The target was a CVNH domain protein from Ceratobasidium sp. AG-Ba: MSFSRNSRNIHLEGDATLVAECERAGGRGFANSTLNLNTCLGNIDGSFKWGQTDYSLTALNVRLEGTVLKARLQRAESAAEFKESQVNLDDHIENHNGQLRYTP

The starting binder was a 119-residue nanobody: EVQLVESGGGVVQPGGSLRLSCAASGSIKGVRYMAWYRQAPGKQRELVALISKYGTTKSADSVKGRFTISRVNAKDTVYLQMNSLRPEDTALYYCYMLTAEGDDFDVYWGQGTLVTVSS

Backbone model:
């Protein structure tokens, strides 16, 4: 289930840290939670790839708009080419009892 | 203008070692990372290893455990320590630098240094 349904103040710190206030199980308030997206998201030839790592090392202009992470990602075939790319974090990020978690 | 000068290439037997160095000079601003790329005959240029301005590294799977990239911040110099060399590592090795300021970026390449691994 997507984390955005029961999280608030969703934003990015730096180029890779997802930050949100996530509702705890049982409706018992919100916890501050962070997730380093570099642990679960990579750059494969200018596209975001879940299950890979360290997308931000070869990224420019990283920002989060809503739940959509956007960046210019370096192409593998040409190190001078960067491709505008995006990925929706709701596709694989969930709120588990107040904590952000990557789910394959 | 930024200039990258590689050195350390040469001929070495399989199992041997080499250390490449790359010295950067000029008006260097906004460094994101420095890297080594290589190009073997008939193949596309490929990333070997990179090191960010903060020291975070990433290496290609084909060289993990054998090559180590490192950096000397005070001299804007990057090294590639290449151990357990194999014939398939034979290539022209290029130093690379990516800089960025706001939405603008620049890439810089060295001229390359040749590594030949053969009996």
């Amino acid at each position: 289930m997507s984390f955005s349904r029961n999280s608030r103040n969703i934003h990015l710190e730096g180029d890779a840290t997802l930050v949100a206030e996530c509702e705890r199980a049982g409706g018992r308030g919100f916890a501050n939670s962070t997730l380093n997206l570099n642990t679960c998201l990579g750059n494969i030839d200018g596209s975001f790839k879940w299950g890979q790592t360290d997308y931000s090392l070869t990224a420019l202009n990283v920002r989060l708009e809503g739940t959509v992470l956007k960046a210019r990602l370096q192409r593998a075939e040409s190190a001078a080419e960067f491709k505008e790319s995006q990925v929706n974090l709701d596709d694989h990020i969930e709120n588990h009892n107040g904590q952000l978690r990557y789910t394959p | 203008e930024v200039q990258l000068v590689e050195s350390g290439g040469g001929v070495v037997q399989p199992g041997g070692s080499l250390r490449l160095s790359c010295a950067a000079s000029g008006s260097i601003k906004g460094v994101r990372y420095m890297a080594w790329y290589r190009q073997a005959p008939g193949k596309q240029r490929e990333l070997v290893a990179l090191i960010s301005k903060y020291g975070t590294t990433k290496s290609a799977d084909s060289v993990k455990g054998r090559f180590t990239i490192s950096r000397v911040n005070a001299k804007d110099t990057v090294y590639l320590q290449m151990n357990s060399l194999r014939p398939e590592d034979t290539a022209l090795y290029y130093c690379y630098m990516l800089t960025a300021e706001g939405d603008d970026f620049d890439v810089y390449w060295g001229q390359g240094t040749l590594v030949t691994v053969s009996s």

The site combined helical residues of the target (N38, S56, L57, T58), strand residues (R72, Q74, F82) and loops (D15, D54, A59 to N61, A79 to E81). The nanobody met it with all three of its binding loops, the CDRs, and with framework residues Y37 and W109, which lay against target A79. All structures and binding outcomes here came from computer prediction, and none was measured in the lab.

Residues are numbered sequentially along each chain, not by an antibody scheme. Every edit was to the nanobody, and each mutant was compared with its parent, the best design up to that point.

The first mutant was R32L/L98E/D103K/V107A, and computed binding went down sharply. The model could not place it reliably. In the parent, CDR1's R32 had formed a salt bridge with target D15, while CDR3's L98 and V107 had rested on target F82 and A80, and D103 had made a backbone hydrogen bond to target R72. Losing the salt bridge and putting a charge beside an aromatic ring were both plausible costs.

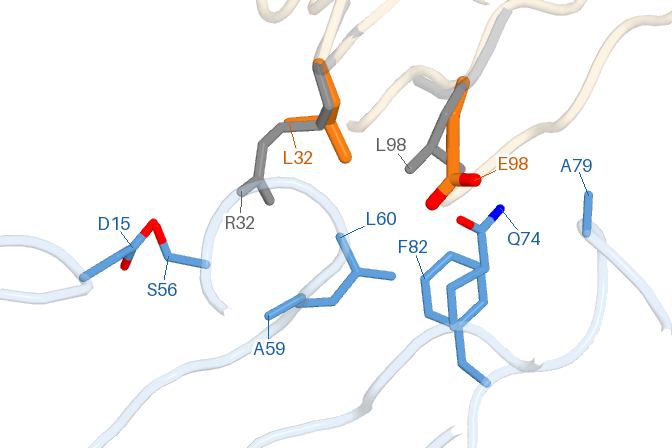
R32L and L98E laid onto the parent's pose near target D15, L60 and F82, with old side chains gray, new ones orange and target residues blue. In every panel, a dashed line is a polar contact in that particular model; the text follows the consensus of the predictions, so the two can differ.

Y33R/T56D/K58I/F105Y came out far behind in the prediction, with no dependable pose. The parent's Y33 had touched target T58 and Q74, its T56 and K58 had leaned on target L57, and its F105 had sat among target L60, R72, A80 and F82. The new charges at 33 and 56 may have been poor partners for a largely nonpolar surface.

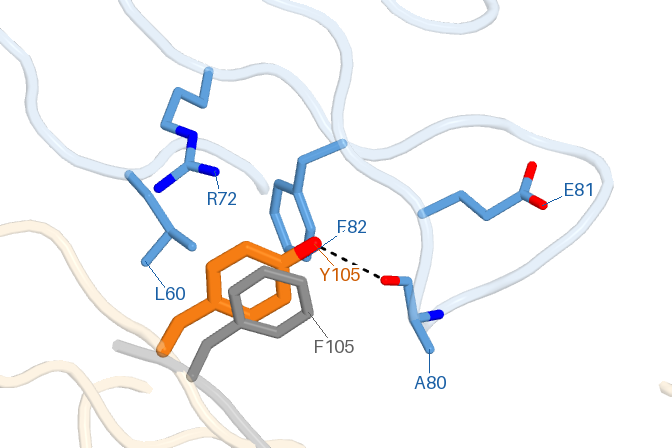
F105Y beside target L60, R72, A80 and F82.

Predicted binding was also much weaker for Y33I/K58I/L98A/F105Y, whose position on the target was uncertain. Alanine would offer target F82 far less surface than L98 had, and isoleucine could not reproduce the hydrogen bond from K58 to the backbone of target T53. Neither possibility could be separated from the other edits.

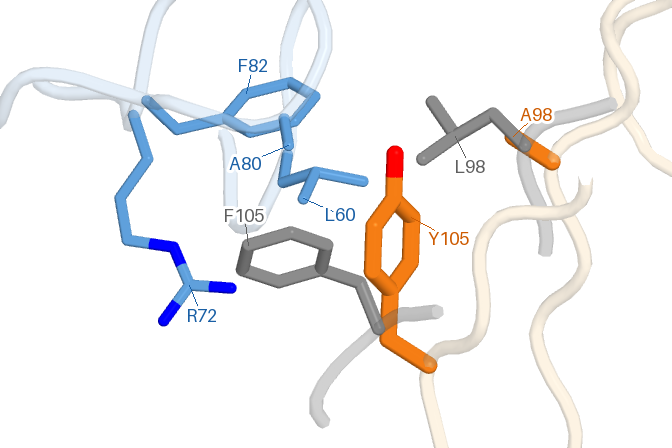
F105Y and L98A laid onto the parent's pose near target L60, R72 and F82.

T56L/F105Y was expected to be a weaker binder. Leucine at CDR2 position 56 lay against target L57, as threonine had. The tyrosine at 105 kept its neighbors L60, R72 and F82 on the target, but traded packing against A80 for a hydrogen bond to that residue's backbone. These small shifts did not clearly explain the decline.

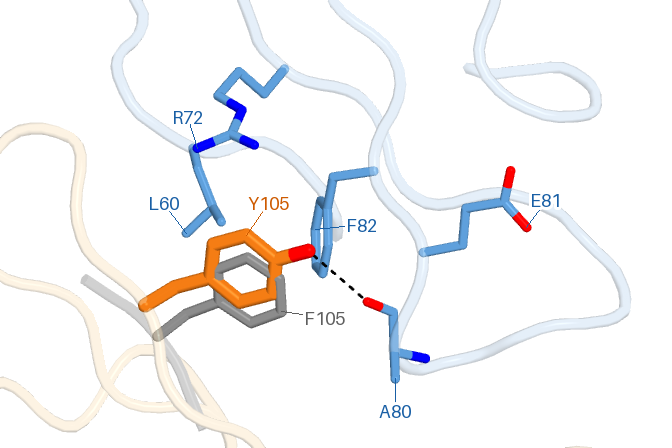
F105Y among target L60, R72, A80 and F82.

With Y33I/S52N/L98V, computed binding went up, and this mutant became the parent. I33 gave up the tyrosine's hydrogen bond to target Q74 but kept T58 and reached F82. V98 held on to target F82 and added L60, while N52 settled against target L57, which serine had only grazed. Nearby, the binder's Y54 met target D15, and R32 lost a hydrogen bond to the backbone of target A59. Compact, branched side chains seemed to suit the hydrophobic patch, though the gain belonged to the edits as a set.

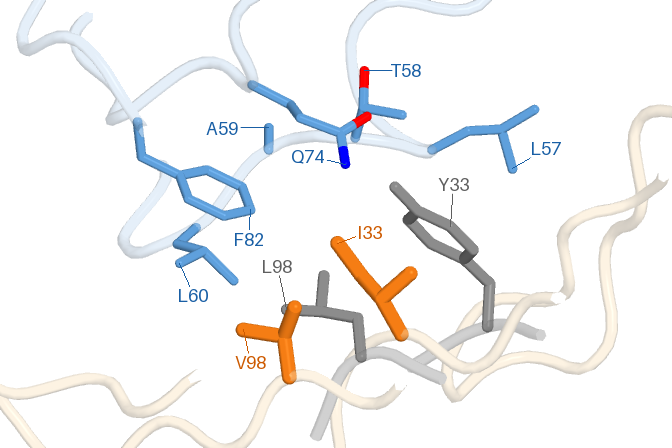
Y33I and L98V against target T58, L60 and F82.

N52D/Y54H/K58G/D103E fell far behind in the prediction and yielded no trustworthy complex. The parent's N52 and K58 had both touched target L57, Y54 had touched target D15, and D103 had bonded to target R72. Glycine removed a whole side chain from the cover over L57, one of several possible causes.

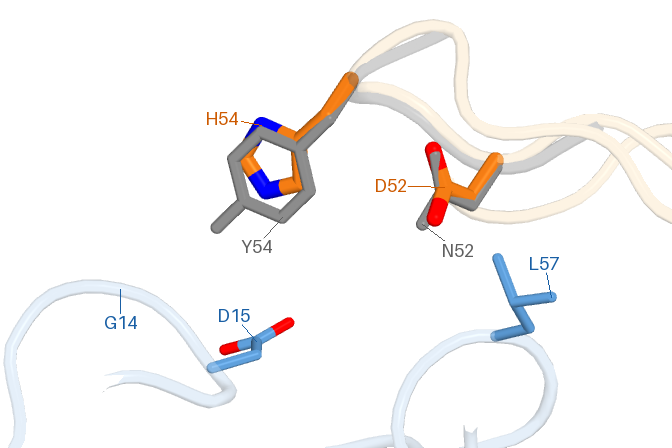
N52D and Y54H laid onto the parent's pose near target D15 and L57.

For L50W/Y54M, predicted binding was much weaker, and the model again failed to settle on a pose. CDR2's L50 had been in contact with target L57, where a bulky tryptophan may not have fitted. Methionine also replaced the ring that had rested on target D15.

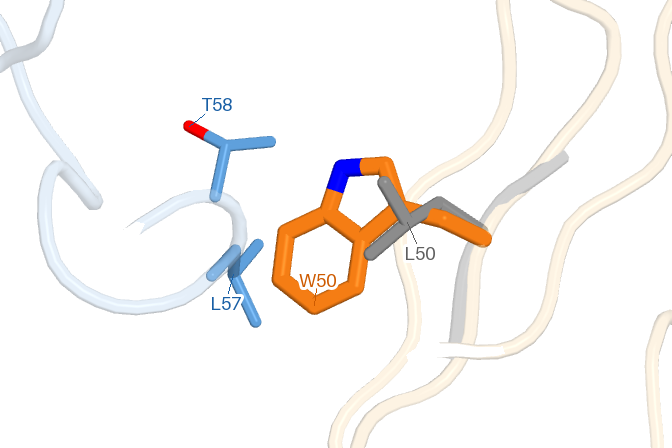
L50W laid onto the parent's pose beside target L57 and T58.

Y54M/V107S lowered computed binding steeply. M54 found no consistent partner in place of target D15, and S107 only brushed target A80, which valine had covered. The binder's Y96 lost its hydrogen bond to target Q74. New contacts with target T58, L60 and A80 appeared elsewhere, but apparently could not make up for the losses.

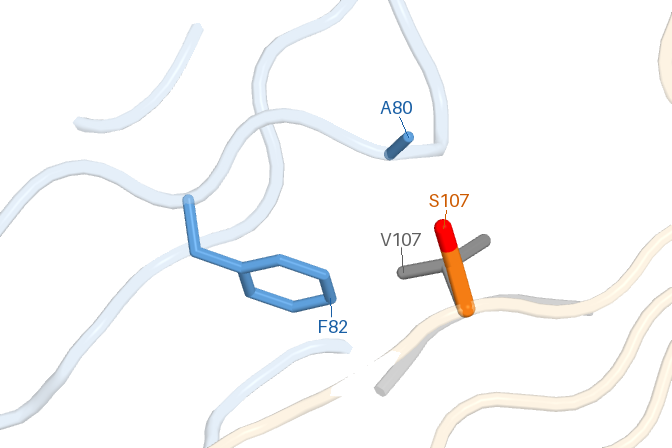
V107S near target A80 and F82.

Y54W/Y96W came out behind in the prediction. W54 hydrogen-bonded to target D15 where tyrosine had simply packed. In CDR3, W96 stayed on target A79 and reached F82, but lacked the tyrosine's hydrogen bonds to target Q74 and the A79 backbone. The larger rings made new contacts, and the contacts alone left the cause of the drop unclear.

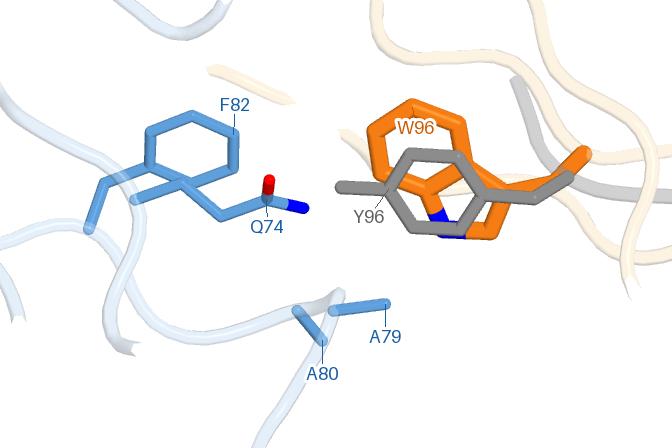
Y96W beside target Q74, A79 and F82.

K53E/Y96N was expected to be a far weaker binder. CDR2 position 53 had no lasting contact with either charge. N96 hardly reached target A79 and made none of the tyrosine's hydrogen bonds. The missing ring was the more visible loss, although the charge reversal could also have acted at a distance.

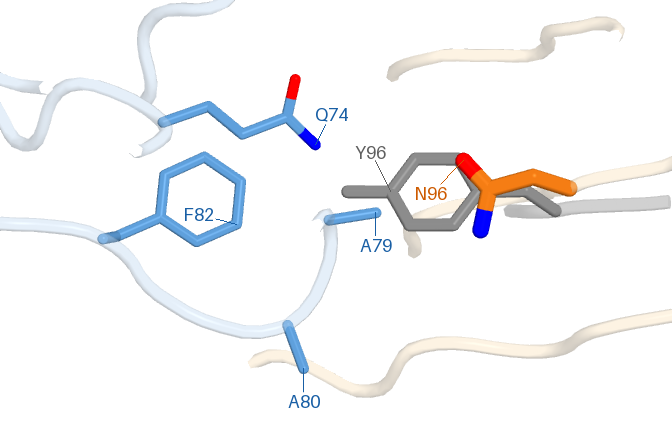
Y96N near target Q74 and A79.

Predicted binding was stronger for T56L/Y96F, which took over as the parent. F96 remained against target A79 without the hydrogen bonds to Q74 and the A79 backbone, so those bonds appeared dispensable. L56 offered target L57 a fully nonpolar side chain in place of threonine, and the binder's L50 gained contact with target T58. T56L had earlier come out behind alongside F105Y, a reminder that a pair's result cannot be assigned to either member.

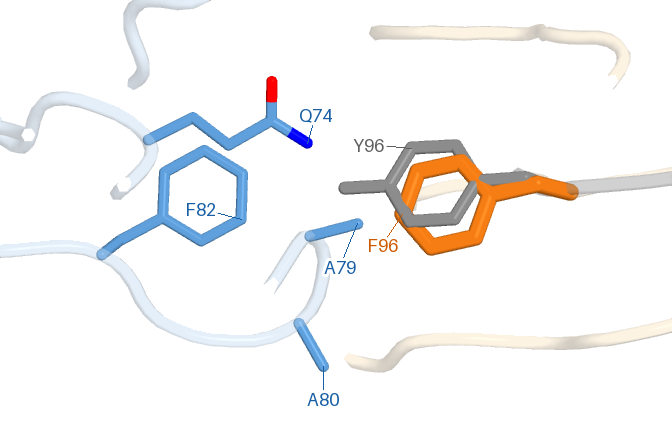
Y96F beside target Q74, A79 and A80.

R32G/I33V/Y54H/D103Q sent computed binding far down. G32 lost the salt bridge to target D15 and nearly all contact with L60. V33 only skimmed the surface where isoleucine had engaged target T58 and F82, and Q103 lost the backbone bond to target R72. H54 added a hydrogen bond to target D15, but that probably did little to offset the trimming of CDR1.

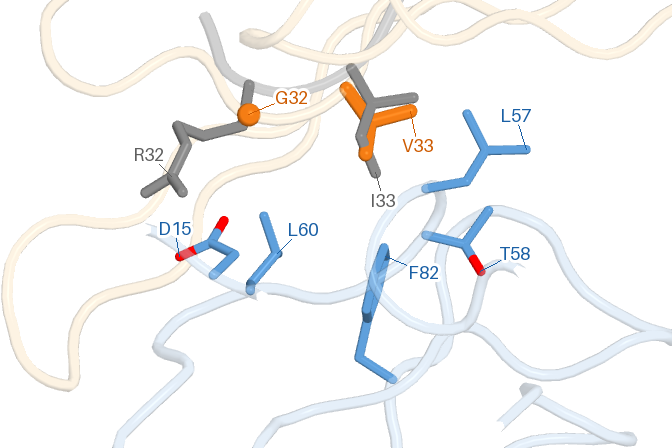
I33V and R32G near target D15, T58, L60 and F82.

I33L/L50H/L56F came out well behind in the prediction, with no reliable placement. The parent's I33 had touched target T58 and F82, L50 had touched L57 and T58, and L56 had touched L57. Changing the shape of all these side chains, and making one polar, may have spoiled a close fit around the target's helix.

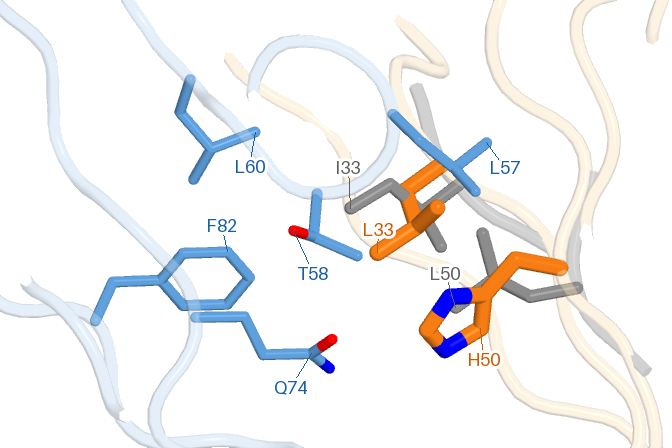
L50H and I33L laid out near target L57, T58 and F82.

Much weaker binding was predicted for L56I/T57Y/F96L/D103Y. I56 still lay on target L57, the binder's position 57 remained marginal, and Y103 kept the backbone bond to target R72. The clearest change was at 96, where leucine scarcely met target A79. Like the asparagine tried earlier, it suggested that a ring was needed to reach that small residue.

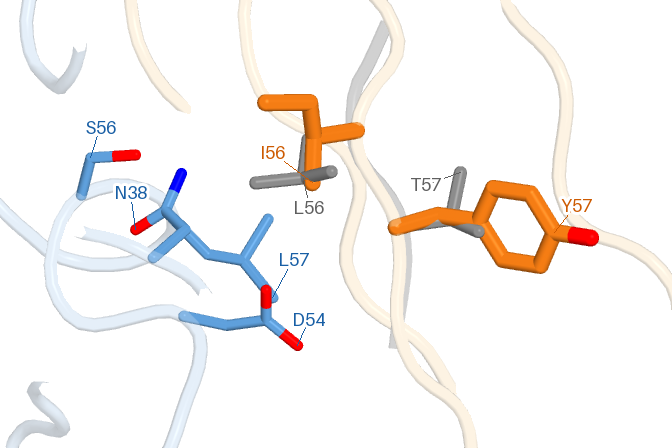
L56I and T57Y near target D54, S56 and L57.

N52D/K58I left computed binding about level, and the parent stayed. D52 lost the asparagine's hydrogen bond to the backbone of target S56, but both new side chains still lay against target L57. Framework Y37 picked up a hydrogen bond to target Q74. These CDR2 positions seemed to tolerate different chemistry while that packing survived.

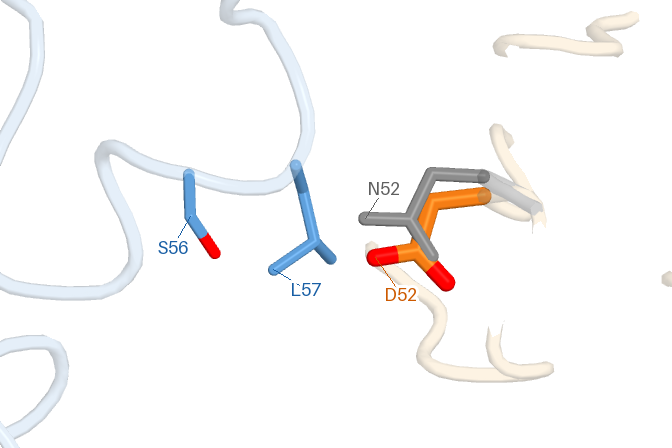
N52D beside target S56 and L57.

K29S/T57W/D104E/F105Y came out ahead in the prediction and became the parent. Positions 29 and 104 had no persistent target contact before or after, and W57 was as peripheral to target L57 as threonine had been. Y105 kept the phenylalanine's contacts with target L60 and F82, added R72, and hydrogen-bonded to the F82 backbone. That made it a tempting explanation, but it was not isolated, and F105Y had appeared in several mutants that fell behind. Any benefit probably depended on its surroundings.

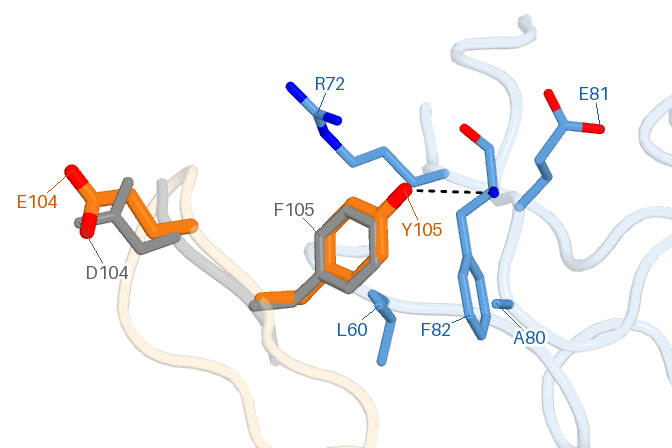
F105Y and D104E near target L60, R72 and F82.

I33R/N52D/K53H/L56D was expected to bind far more weakly. R33 hydrogen-bonded to the backbone of target S56, L57 and A59, but gave up the isoleucine's contacts with T58 and F82. D52 and D56 all but lost target L57, the binder's L50 left target T58, and H53 only grazed target D15. New hydrogen bonds seemed a poor exchange for so much packing.

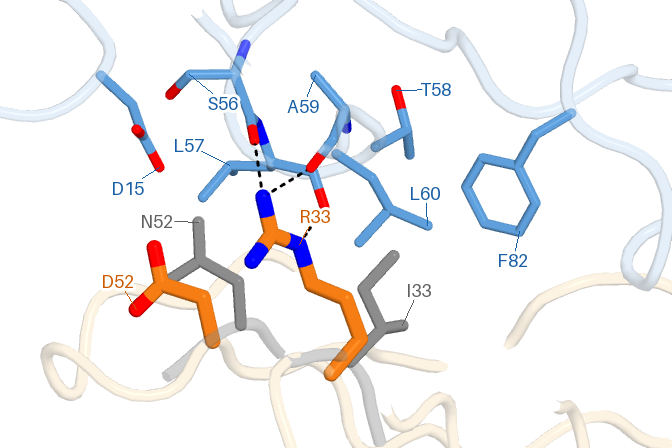
I33R and N52D near target S56, L57, T58 and F82.

The best design overall therefore combined Y33I/S52N/L98V, T56L/Y96F and K29S/T57W/D104E/F105Y. Its predicted binding was far stronger than the starting nanobody's, and its interface was modelled with confidence.

Its sequence was: EVQLVESGGGVVQPGGSLRLSCAASGSISGVRIMAWYRQAPGKQRELVALINKYGLWKSADSVKGRFTISRVNAKDTVYLQMNSLRPEDTALYYCFMVTAEGDEYDVYWGQGTLVTVSS

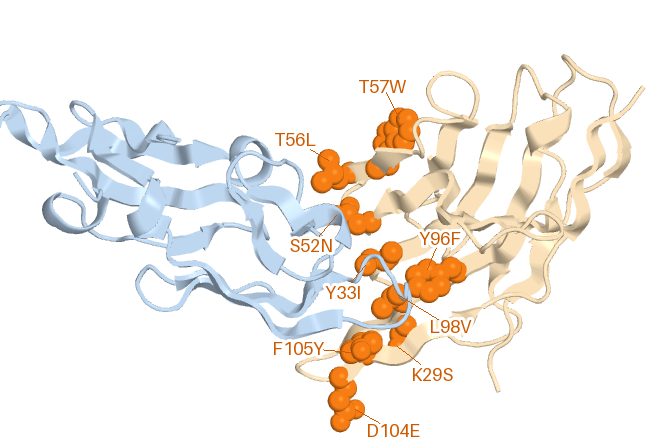
The final complex, with the target pale blue, the binder pale orange and the side chains that differ from the start as orange spheres.

On this target, the predictions favored close hydrophobic packing with polar contacts at the edges. Target T58, L60 and F82 were best served by branched side chains, I33 and V98, together with an aromatic at 105, finally a tyrosine bonded to the F82 backbone. Target L57 was surrounded by the binder's L50, N52, L56 and K58, with some freedom at 52 and 58. Target A79 suited a phenyl ring at 96, alongside Y37 and W109, and target A80 suited valine at 107. At the rim, the favored designs kept R32 paired with target D15, tyrosine at 54, and D103, which ended up hydrogen-bonded to target N61.

The predictions argued against charges at binder positions 33, 56 and 98, against replacing L50 or R32, and against shrinking 107 or removing the ring at 96. Because those edits always came with others, each warning remained an inference. Across the mutants, an extra hydrogen bond did not rescue predicted binding when the packing around it was lost.